# A nanobody against a Microbulbifer DUF930 protein

A phenylalanine sat on a strand of our target, a DUF930 domain-containing protein from Microbulbifer, with charged residues, helices and a loop around it. Our binder was a nanobody facing that site. Nothing here was measured at the bench: structures and binding effects alike were computational predictions.

Target: MLHAPTAVVRFSLPLLAVLALSAWTRAADETVGEPQLSAAQTKVVEEQIAGLKSAEGRQLASKWSNAKKVAEVMCQPLALETLRARVPGTDRVFLGTEDQGTLTLSSNRLLSGRGELRLGNDWREFLFDCHLDPDTGKATAFRVTFEER

Starting nanobody: QVQLVETGGGLVQAGGSLRLSCAASGRTFSKYDMAWFRQAPGTEREFVALIMRRGETVYADSVKGRFVISRDNDKNMAYLQMNSLKSEDTAIYYCGALRSGFQLYIGDPSEQDYWGQGTQVTVSS

Modelled complex:
């Protein structure tokens, strides 16, 4: 049983091969689906959706992409807080749709997209990055860029 | 900014039919999920039906099979066909609009972005 350390050399070679195969596998799987959420992230999403009072809301939320689940469950609270601070009077924040190009989950650590805030009767567009912690299932930062200069 | 106006309400005998229309004004109708709610005296406003921007529909159990929601994005219209009406369907019917993709609160009247003024439907026995 003391021969376990000699596998270190073989571990290095298989690790490089596994990484290369993993990159090719991810490229092929990217044509099919989104990045996977962590167990902690999945738990937070599932608990929040199950807690919705509306049966209709639960049914629709169960069909969301991972990007939309992350947007609504993890990013939305921090987005609203951030945008209220930057644009006083903000009373609603909208983070993308299921349409291509409005939400992109590039990894379980980053959601990017476009959104809108409501100020009175007006909507103002913005781009955003939402940083995620896979260990806690929470958003850790929300950055906003307004498109018009 | 979206303004919503409901039409088509009225008095109808039980078993009859009515068609409600919701005319939307504004440049972004196609970005919204459209819904109908209703409110009887002394009750909370309740969800009736939804049609998403792409045409997927959801119905409250109390109206499933009797009511049909539809939309025409070219005309900025949403419709509610109400068949086999019952006295329990008597209410003010409201058209609501919720920005598509903000579906966590679908069916929640406090979370609609815009409301119409409502149209009365009265079903007599």
């Amino acid at each position: 049983m003391l021969h376990a350390p000699t596998a270190v050399v073989r571990f290095s070679l298989p690790l490089l091969a596994v990484l290369a195969l993993s990159a090719w596998t991810r490229a092929a799987d990217e044509t099919v689906g989104e990045p996977q959420l962590s167990a902690a992230q999945t738990k937070v999403v599932e608990e929040q959706i199950a807690g919705l009072k509306s049966a209709e809301g639960r049914q629709l939320a169960s069909k969301w992409s991972n990007a939309k689940k992350v947007a609504e469950v993890m990013c939305q609270p921090l987005a609203l807080e951030t945008l209220r601070a930057r644009v006083p009077g903000t009373d609603r924040v909208f983070l993308g749709t299921e349409d291509q190009g409005t939400l992109t989950l590039s990894s379980n650590r980053l959601l990017s997209g476009r959104g809108e805030l409501r100020l009175g009767n007006d909507w103002r567009e913005f781009l955003f990055d939402c940083h995620l912690d896979p260990d806690t299932g929470k958003a850790t930062a929300f950055r906003v860029t307004f498109e018009e200069r | 900014q979206v303004q919503l106006v409901e039409t088509g309400g009225g008095l109808v005998q039980a078993g009859g039919s009515l068609r409600l229309s919701c005319a939307a004004s504004g440049r972004t109708f196609s970005k919204y999920d459209m819904a109908w709610f209703r409110q009887a005296p002394g009750t909370e406003r309740e969800f009736v039906a939804l049609i998403m921007r792409r045409g997927e529909t959801v119905y409250a159990d109390s109206v499933k099979g009797r009511f049909v929601i539809s939309r025409d994005n070219d005309k900025n219209m949403a419709y509610l066909q109400m068949n086999s009406l019952k006295s329990e369907d008597t209410a003010i019917y409201y058209c609501g609009a919720l920005r598509s993709g903000f579906q966590l609160y679908i069916g929640d009247p406090s979370e609609q972005d815009y409301w119409g003024q409502g149209t009365q439907v009265t079903v007599s026995s």

Numbering runs sequentially along each chain, not by an antibody scheme. At the outset, the binder's CDR3 lay against the target's Phe94, Leu52, Leu60 and Trp64, and formed salt bridges with Arg92, Glu116 and Arg118. CDR2 reached the target's Asp99. Each candidate was compared with its parent, the best design up to that point.

## 1. G101Y and E111H

G101Y with E111H may have left the binder about as potent as its parent, which we kept. In CDR3, Gly101 had made a backbone hydrogen bond to the target's Lys68, and Glu111 a salt bridge with Arg92. The candidate could not be placed reliably, so the tie told us little.

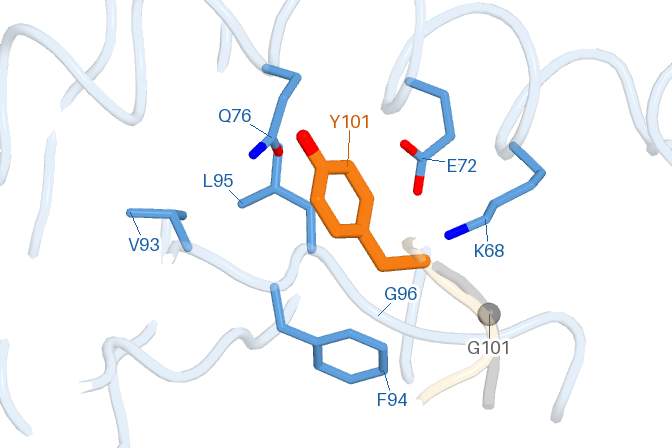
G101Y overlaid on the parent's pose near target Lys68, Glu72 and Phe94, with the old side chain gray, the new one orange and target residues blue. Throughout, dashed lines are the polar contacts of just the one model drawn; some don't hold up in repeat predictions, and the text doesn't count them.

## 2. G101R, F102W and I106H

G101R, F102W and I106H together were likely detrimental to binding. In the parent's CDR3, Phe102 had rested on the target's Arg92 and Phe94, and Ile106 on Leu60. No dependable pose emerged, and we could not apportion blame.

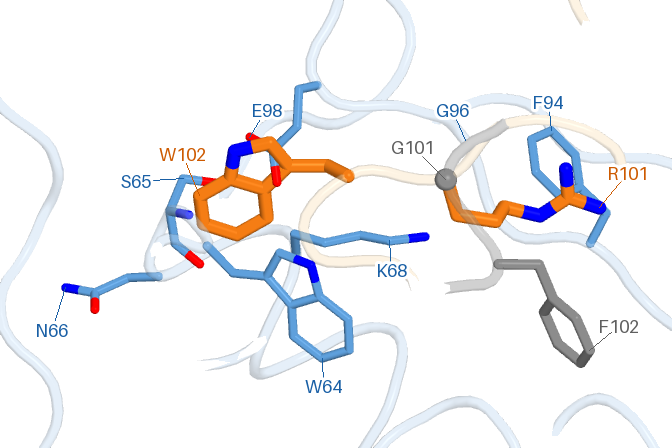
F102W and G101R overlaid on the parent's pose near target Trp64, Lys68 and Phe94.

## 3. G107L

Consider G107L: predicted affinity rose, and this became the parent. The CDR3 glycine had made no lasting contact, whereas leucine packed against the target's helical Glu56. That added surface apparently outweighed losing the bridge from binder Arg54 to target Asp99, and bringing binder Asp61 near the like-charged Glu56.

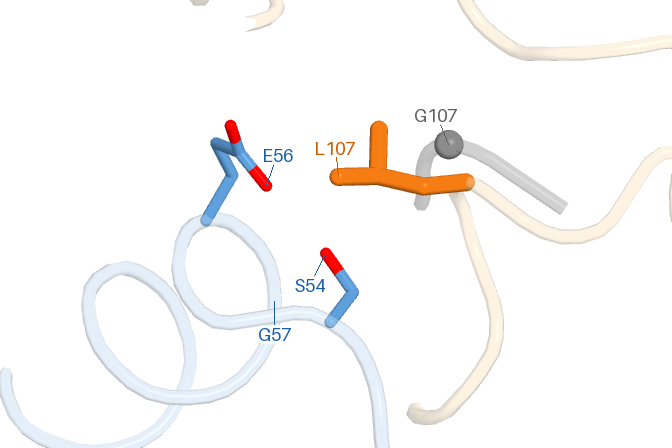
G107L beside target Ser54, Glu56 and Gly57.

## 4. M52F, F102R and Q112I

Predicted affinity after M52F, F102R and Q112I stood below the parent's. Met52 in CDR2 had leaned on the target's Leu60, while in CDR3, Phe102 had grazed Lys68, Glu72 and Phe94, and Gln112 had brushed Arg92. With the new pose uncertain, contacts offered no explanation.

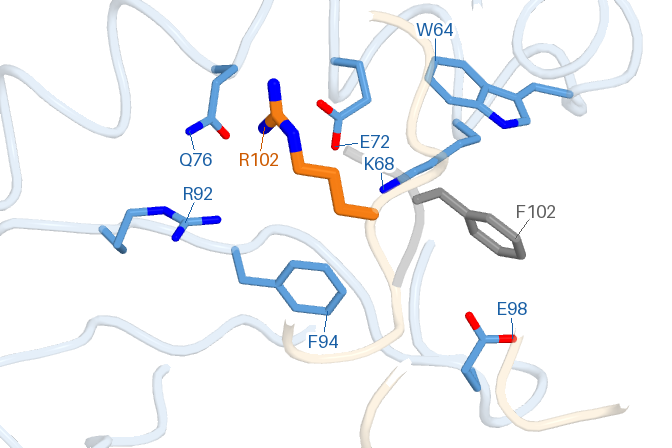
F102R overlaid on the parent's pose among target Lys68, Glu72, Arg92 and Phe94.

## 5. R53Y and V58R

The model suggested that R53Y with V58R lowered affinity. In CDR2, Arg53 had paired with the target's Asp99, and Val58 had packed against its Glu56 and Leu60. A long, charged arginine might suit that leucine poorly, but we had no trustworthy pose to check.

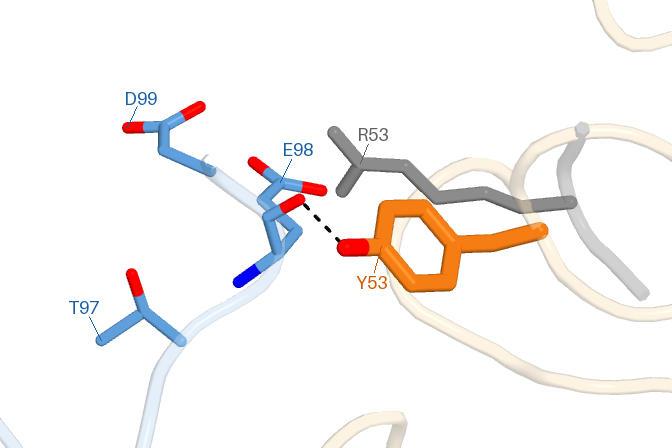
R53Y near target Thr97, Glu98 and Asp99.

## 6. D33N, M52F and Q103I

D33N, M52F and Q103I may have made the binder more potent, and all were carried forward. In CDR3, Gln103 had only skimmed the target, but Ile103 settled against its Glu72 and Phe94. Phe52 kept the target's Leu60 and added Glu98, which Asn33 in CDR1 now brushed. Binder Leu98 also reached Phe94, and Arg54 regained its bridge to Asp99.

Better nonpolar packing and one less negative charge near an acidic loop were both plausible reasons. M52F had also appeared in a losing candidate, so no mutation earned the credit alone.

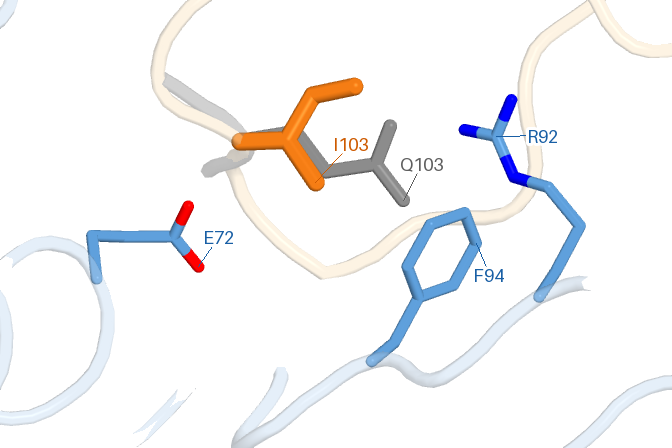
Q103I with target Glu72, Arg92 and Phe94.

## 7. R54S and F102N

R54S with F102N was likely very harmful to binding. Arg54 in CDR2 had held the target's Glu98 and Asp99, and Phe102 had packed on Lys68 and Glu98. The pose became unreliable, perhaps because small polar side chains could replace neither the charge nor the ring.

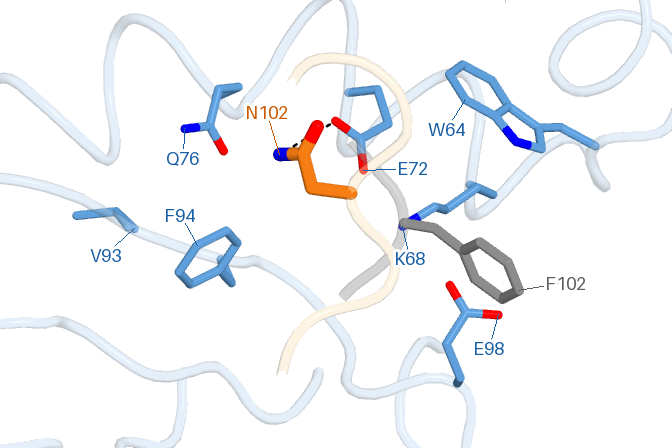
F102N near target Lys68, Phe94 and Glu98.

## 8. S100Y and L104P

Take S100Y with L104P, both in CDR3: computed affinity fell. Where serine had made glancing contact, Tyr100 packed on the target's Phe94 and hydrogen-bonded to Gly96 and Glu116. But Pro104 kept only the target's Leu52, giving up Gln48, Trp64 and a backbone hydrogen bond to Glu72, as might be expected of a residue with no amide hydrogen. Binder Leu98 and Arg99 also left Phe94, so either mutation could have been costly.

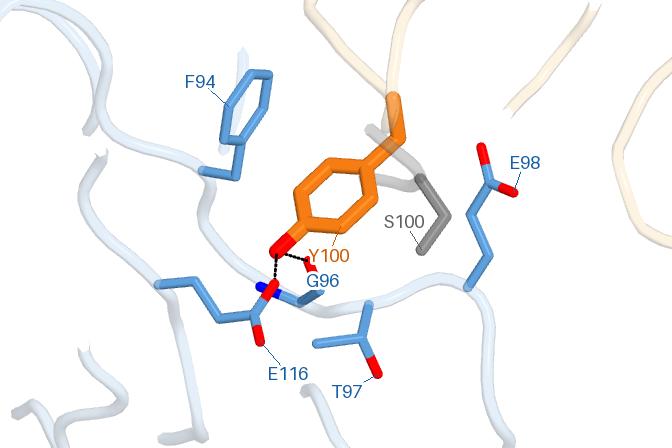
S100Y with target Phe94, Gly96, Thr97 and Glu116.

## 9. G101F

Modelled affinity after G101F stood far below the parent's. The glycine had lain lightly against the target's Glu72, Phe94, Gly96 and Thr97, whereas the ring packed on Glu98. Elsewhere contacts shifted, with binder Arg99 losing Phe94 and Asp61 losing its hydrogen bond to target Glu56. The loop probably accommodated bulk poorly here, although the earlier tie involving tyrosine kept this tentative.

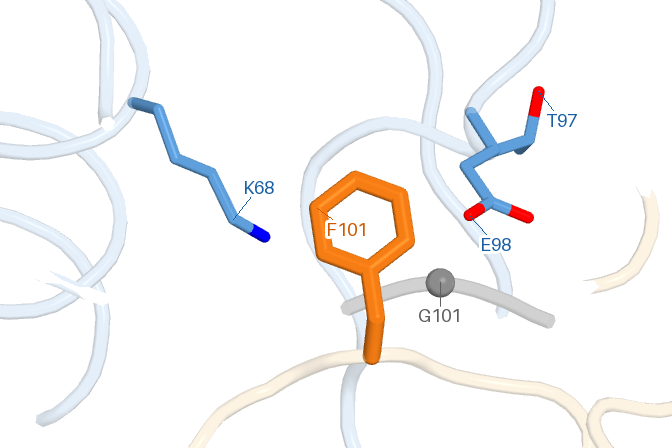
G101F near target Lys68, Thr97 and Glu98, with the parent overlaid on the new pose.

## 10. S100N and Q112F

The model put affinity higher after S100N and Q112F, and we kept both. Asn100 turned serine's light touch into packing on the target's Phe94 and a hydrogen bond to the Gly96 backbone. Its neighbor Gly101 gained a backbone bond to target Glu98. Position 112 made no steady contact before or after, so asparagine seemed the likelier contributor, though it was never tested alone.

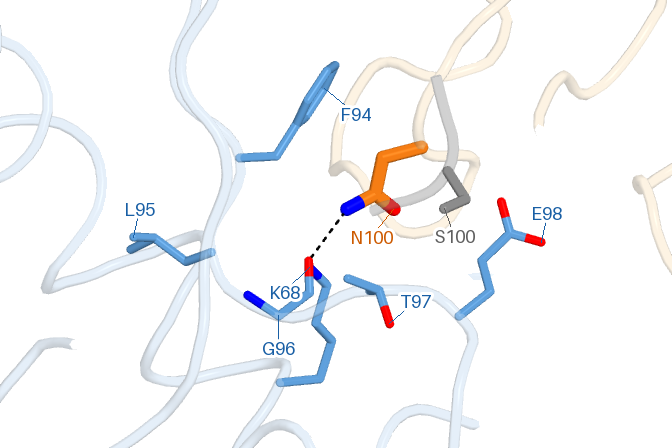
S100N with target Phe94, Gly96 and Glu98.

## 11. M34I, I106V and E111R

M34I, I106V and E111R may have rendered the binder far less potent. Position 34 in CDR1 stayed off the target, and position 106 still only grazed its Leu60. Arg111, however, lost glutamate's salt bridge and backbone bond to the target's Arg92, making the charge reversal our leading suspect. Binder Gly101 also lost its bond to Glu98.

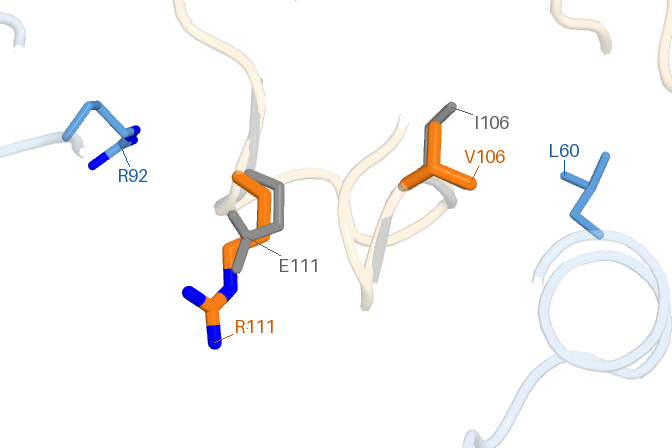
E111R and I106V with target Arg92 and Leu60.

## 12. Y105N and I106V

Y105N with I106V was likely beneficial for binding, and gave us a new parent. In CDR3, Tyr105 had hydrogen-bonded to the target's Gln48 and packed on Leu52, which asparagine merely brushed. Val106 remained at the fringe of Leu60, and binder Leu104 lost Gln48. The contacts did not explain the gain, but I106V now looked an unlikely cause of the previous loss.

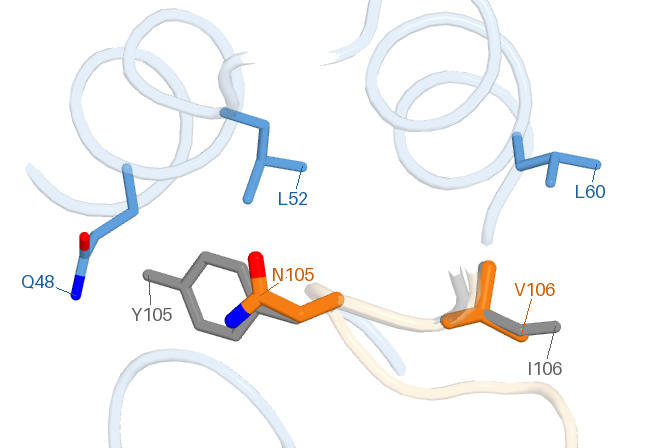
Y105N and I106V near target Gln48, Leu52 and Leu60.

## 13. N100K

Consider N100K: predicted affinity dropped sharply. Lysine kept the target's Phe94, reached Trp123 and formed a salt bridge with Glu116, but gave up the Gly96 hydrogen bond. Binder Arg99 lost its packing on Phe94, and Phe102 on Lys68. Like tyrosine earlier, a larger side chain reached Glu116 while its neighbors lost contacts, suggesting that this position preferred something compact.

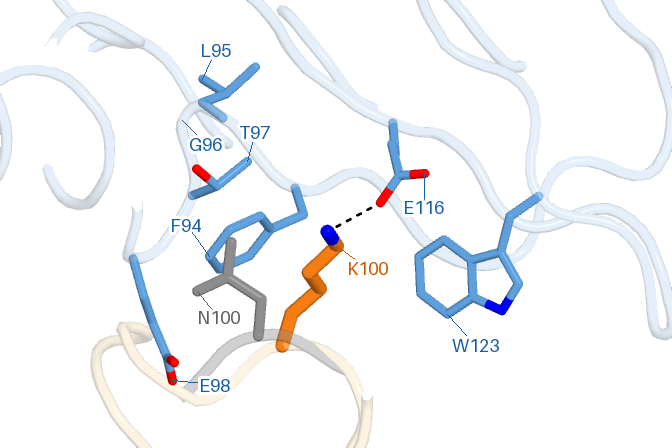
N100K with target Phe94, Gly96, Glu116 and Trp123.

## 14. Y32D and L104Y

Expected affinity after Y32D and L104Y lay far beneath the parent's. Tyr32 in CDR1 had only skimmed the target's Trp123, whereas Leu104 had nestled among Leu52, Trp64, Glu72 and Val73. Tyrosine may have been too large for that mostly nonpolar niche, though the pose was uncertain and Y32D could have contributed.

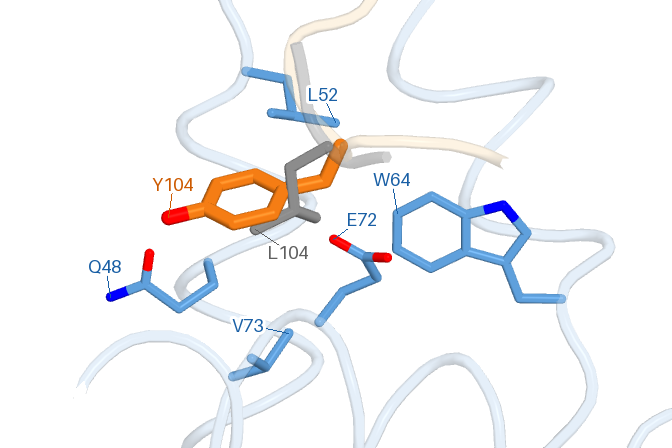
L104Y among target Leu52, Trp64, Glu72 and Val73.

## 15. N33T and R53P

The model suggested that N33T with R53P raised affinity, and both stayed. Thr33 gave up asparagine's hydrogen bond to the target's Glu98. Pro53 still packed on Glu98 but surrendered arginine's salt bridges there and at Asp99, along with a hydrogen bond to Thr97. Meanwhile, binder Leu104 regained its backbone bond to Glu72, and Leu107 reached Gly57. Proline may have stiffened CDR2 usefully, but the contacts alone did not account for the result.

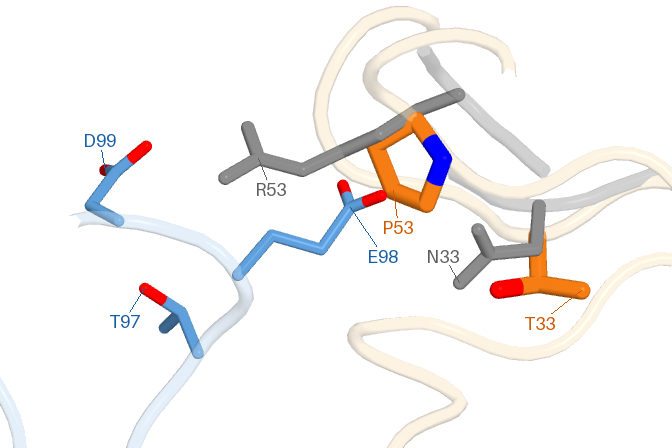
R53P and N33T near target Thr97, Glu98 and Asp99.

## 16. R99Y and L107S

R99Y with L107S may have made the binder much less potent. In CDR3, Tyr99 kept the target's Trp123 and added Phe94, but traded arginine's salt bridge with Glu116 for a hydrogen bond. Ser107 only brushed the target's Ser54 and Glu56, losing leucine's packing on the helix. Both changes plausibly hurt, and the second fitted leucine's earlier gain.

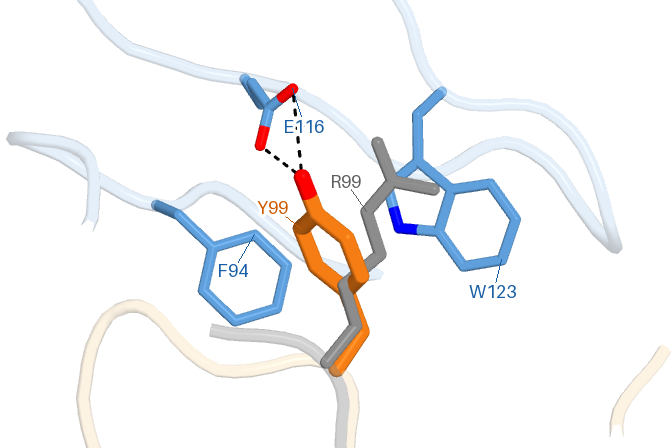
R99Y with target Phe94, Glu116 and Trp123.

## 17. R54Q, F102W and D113N

R54Q, F102W and D113N were likely unfavorable for binding. Trp102 reproduced phenylalanine's contacts with the target's Lys68, Thr97 and Glu98. Gln54, though, lost the salt bridge to Asp99, and Asn113 in CDR3 lost those to Arg92 and Arg118. Neutralizing these charges seemed the likelier cause.

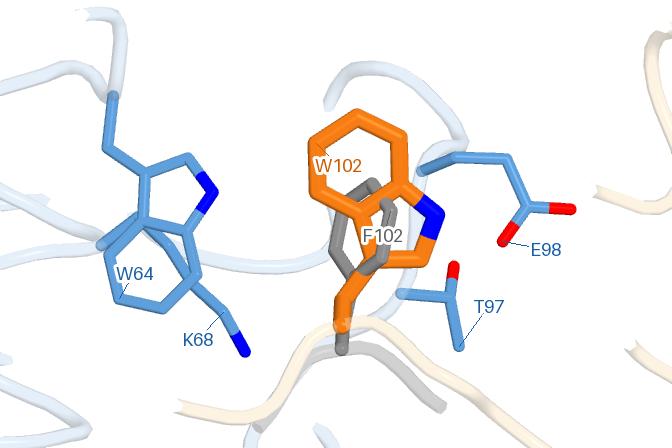
F102W with target Lys68, Thr97 and Glu98.

## 18. F52W and L98A

Take F52W with L98A: computed affinity fell steeply. Binder Phe52 had packed on the target's Leu60, and binder Leu98 on Phe94. Tryptophan may have crowded one contact while alanine fell short of the other, but no convincing pose was available to tell us.

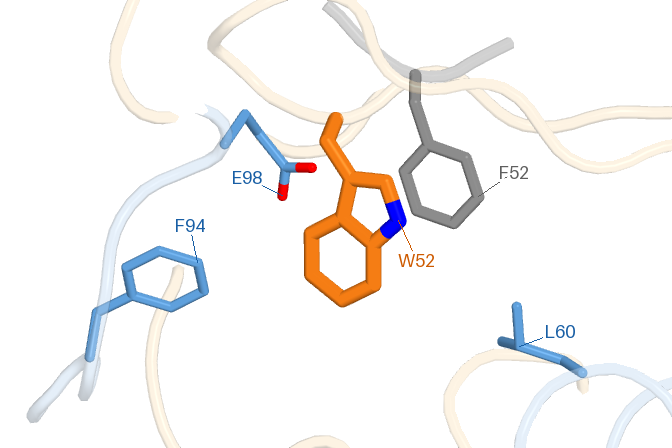
F52W near target Leu60, Phe94 and Glu98.

## The resulting design

Candidate 15 was the best overall, with a confidently modelled interface and predicted binding far better than the starting nanobody's. It carried D33T, M52F, R53P, S100N, Q103I, Y105N, I106V, G107L and Q112F.

Final nanobody: QVQLVETGGGLVQAGGSLRLSCAASGRTFSKYTMAWFRQAPGTEREFVALIFPRGETVYADSVKGRFVISRDNDKNMAYLQMNSLKSEDTAIYYCGALRNGFILNVLDPSEFDYWGQGTQVTVSS

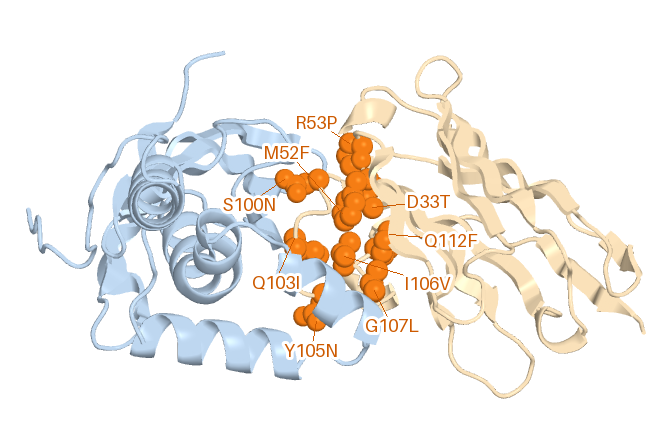
The final complex, with the target pale blue, the binder pale orange and side chains that differ from the start shown as orange spheres.

## What the target wanted

The predictions favored close packing around the target's Phe94, supplied by binder Leu98, Ile103 and a compact Asn100 that also hydrogen-bonded to Gly96. Along the helical side, they favored nonpolar residues: binder Leu104 against Leu52 and Trp64, Phe52 and Val58 against Leu60, and Leu107 against Glu56 and Gly57. Binder Phe102 lay against the target's Thr97 and Glu98, and no candidate replacing it improved.

They also favored keeping complementary charges: binder Arg54 for Asp99, Arg99 for Glu116, and acidic residues at 111 and 113 for the target's Arg92 and Arg118. Much of this evidence came from combined mutations, and some bridges, such as those of binder Arg53, proved dispensable.

The clearest things to avoid, on these predictions, were phenylalanine at binder position 101 and lysine at 100. More tentatively, they argued against replacing Leu104, shrinking Leu107 or placing a positive charge opposite the target's Arg92.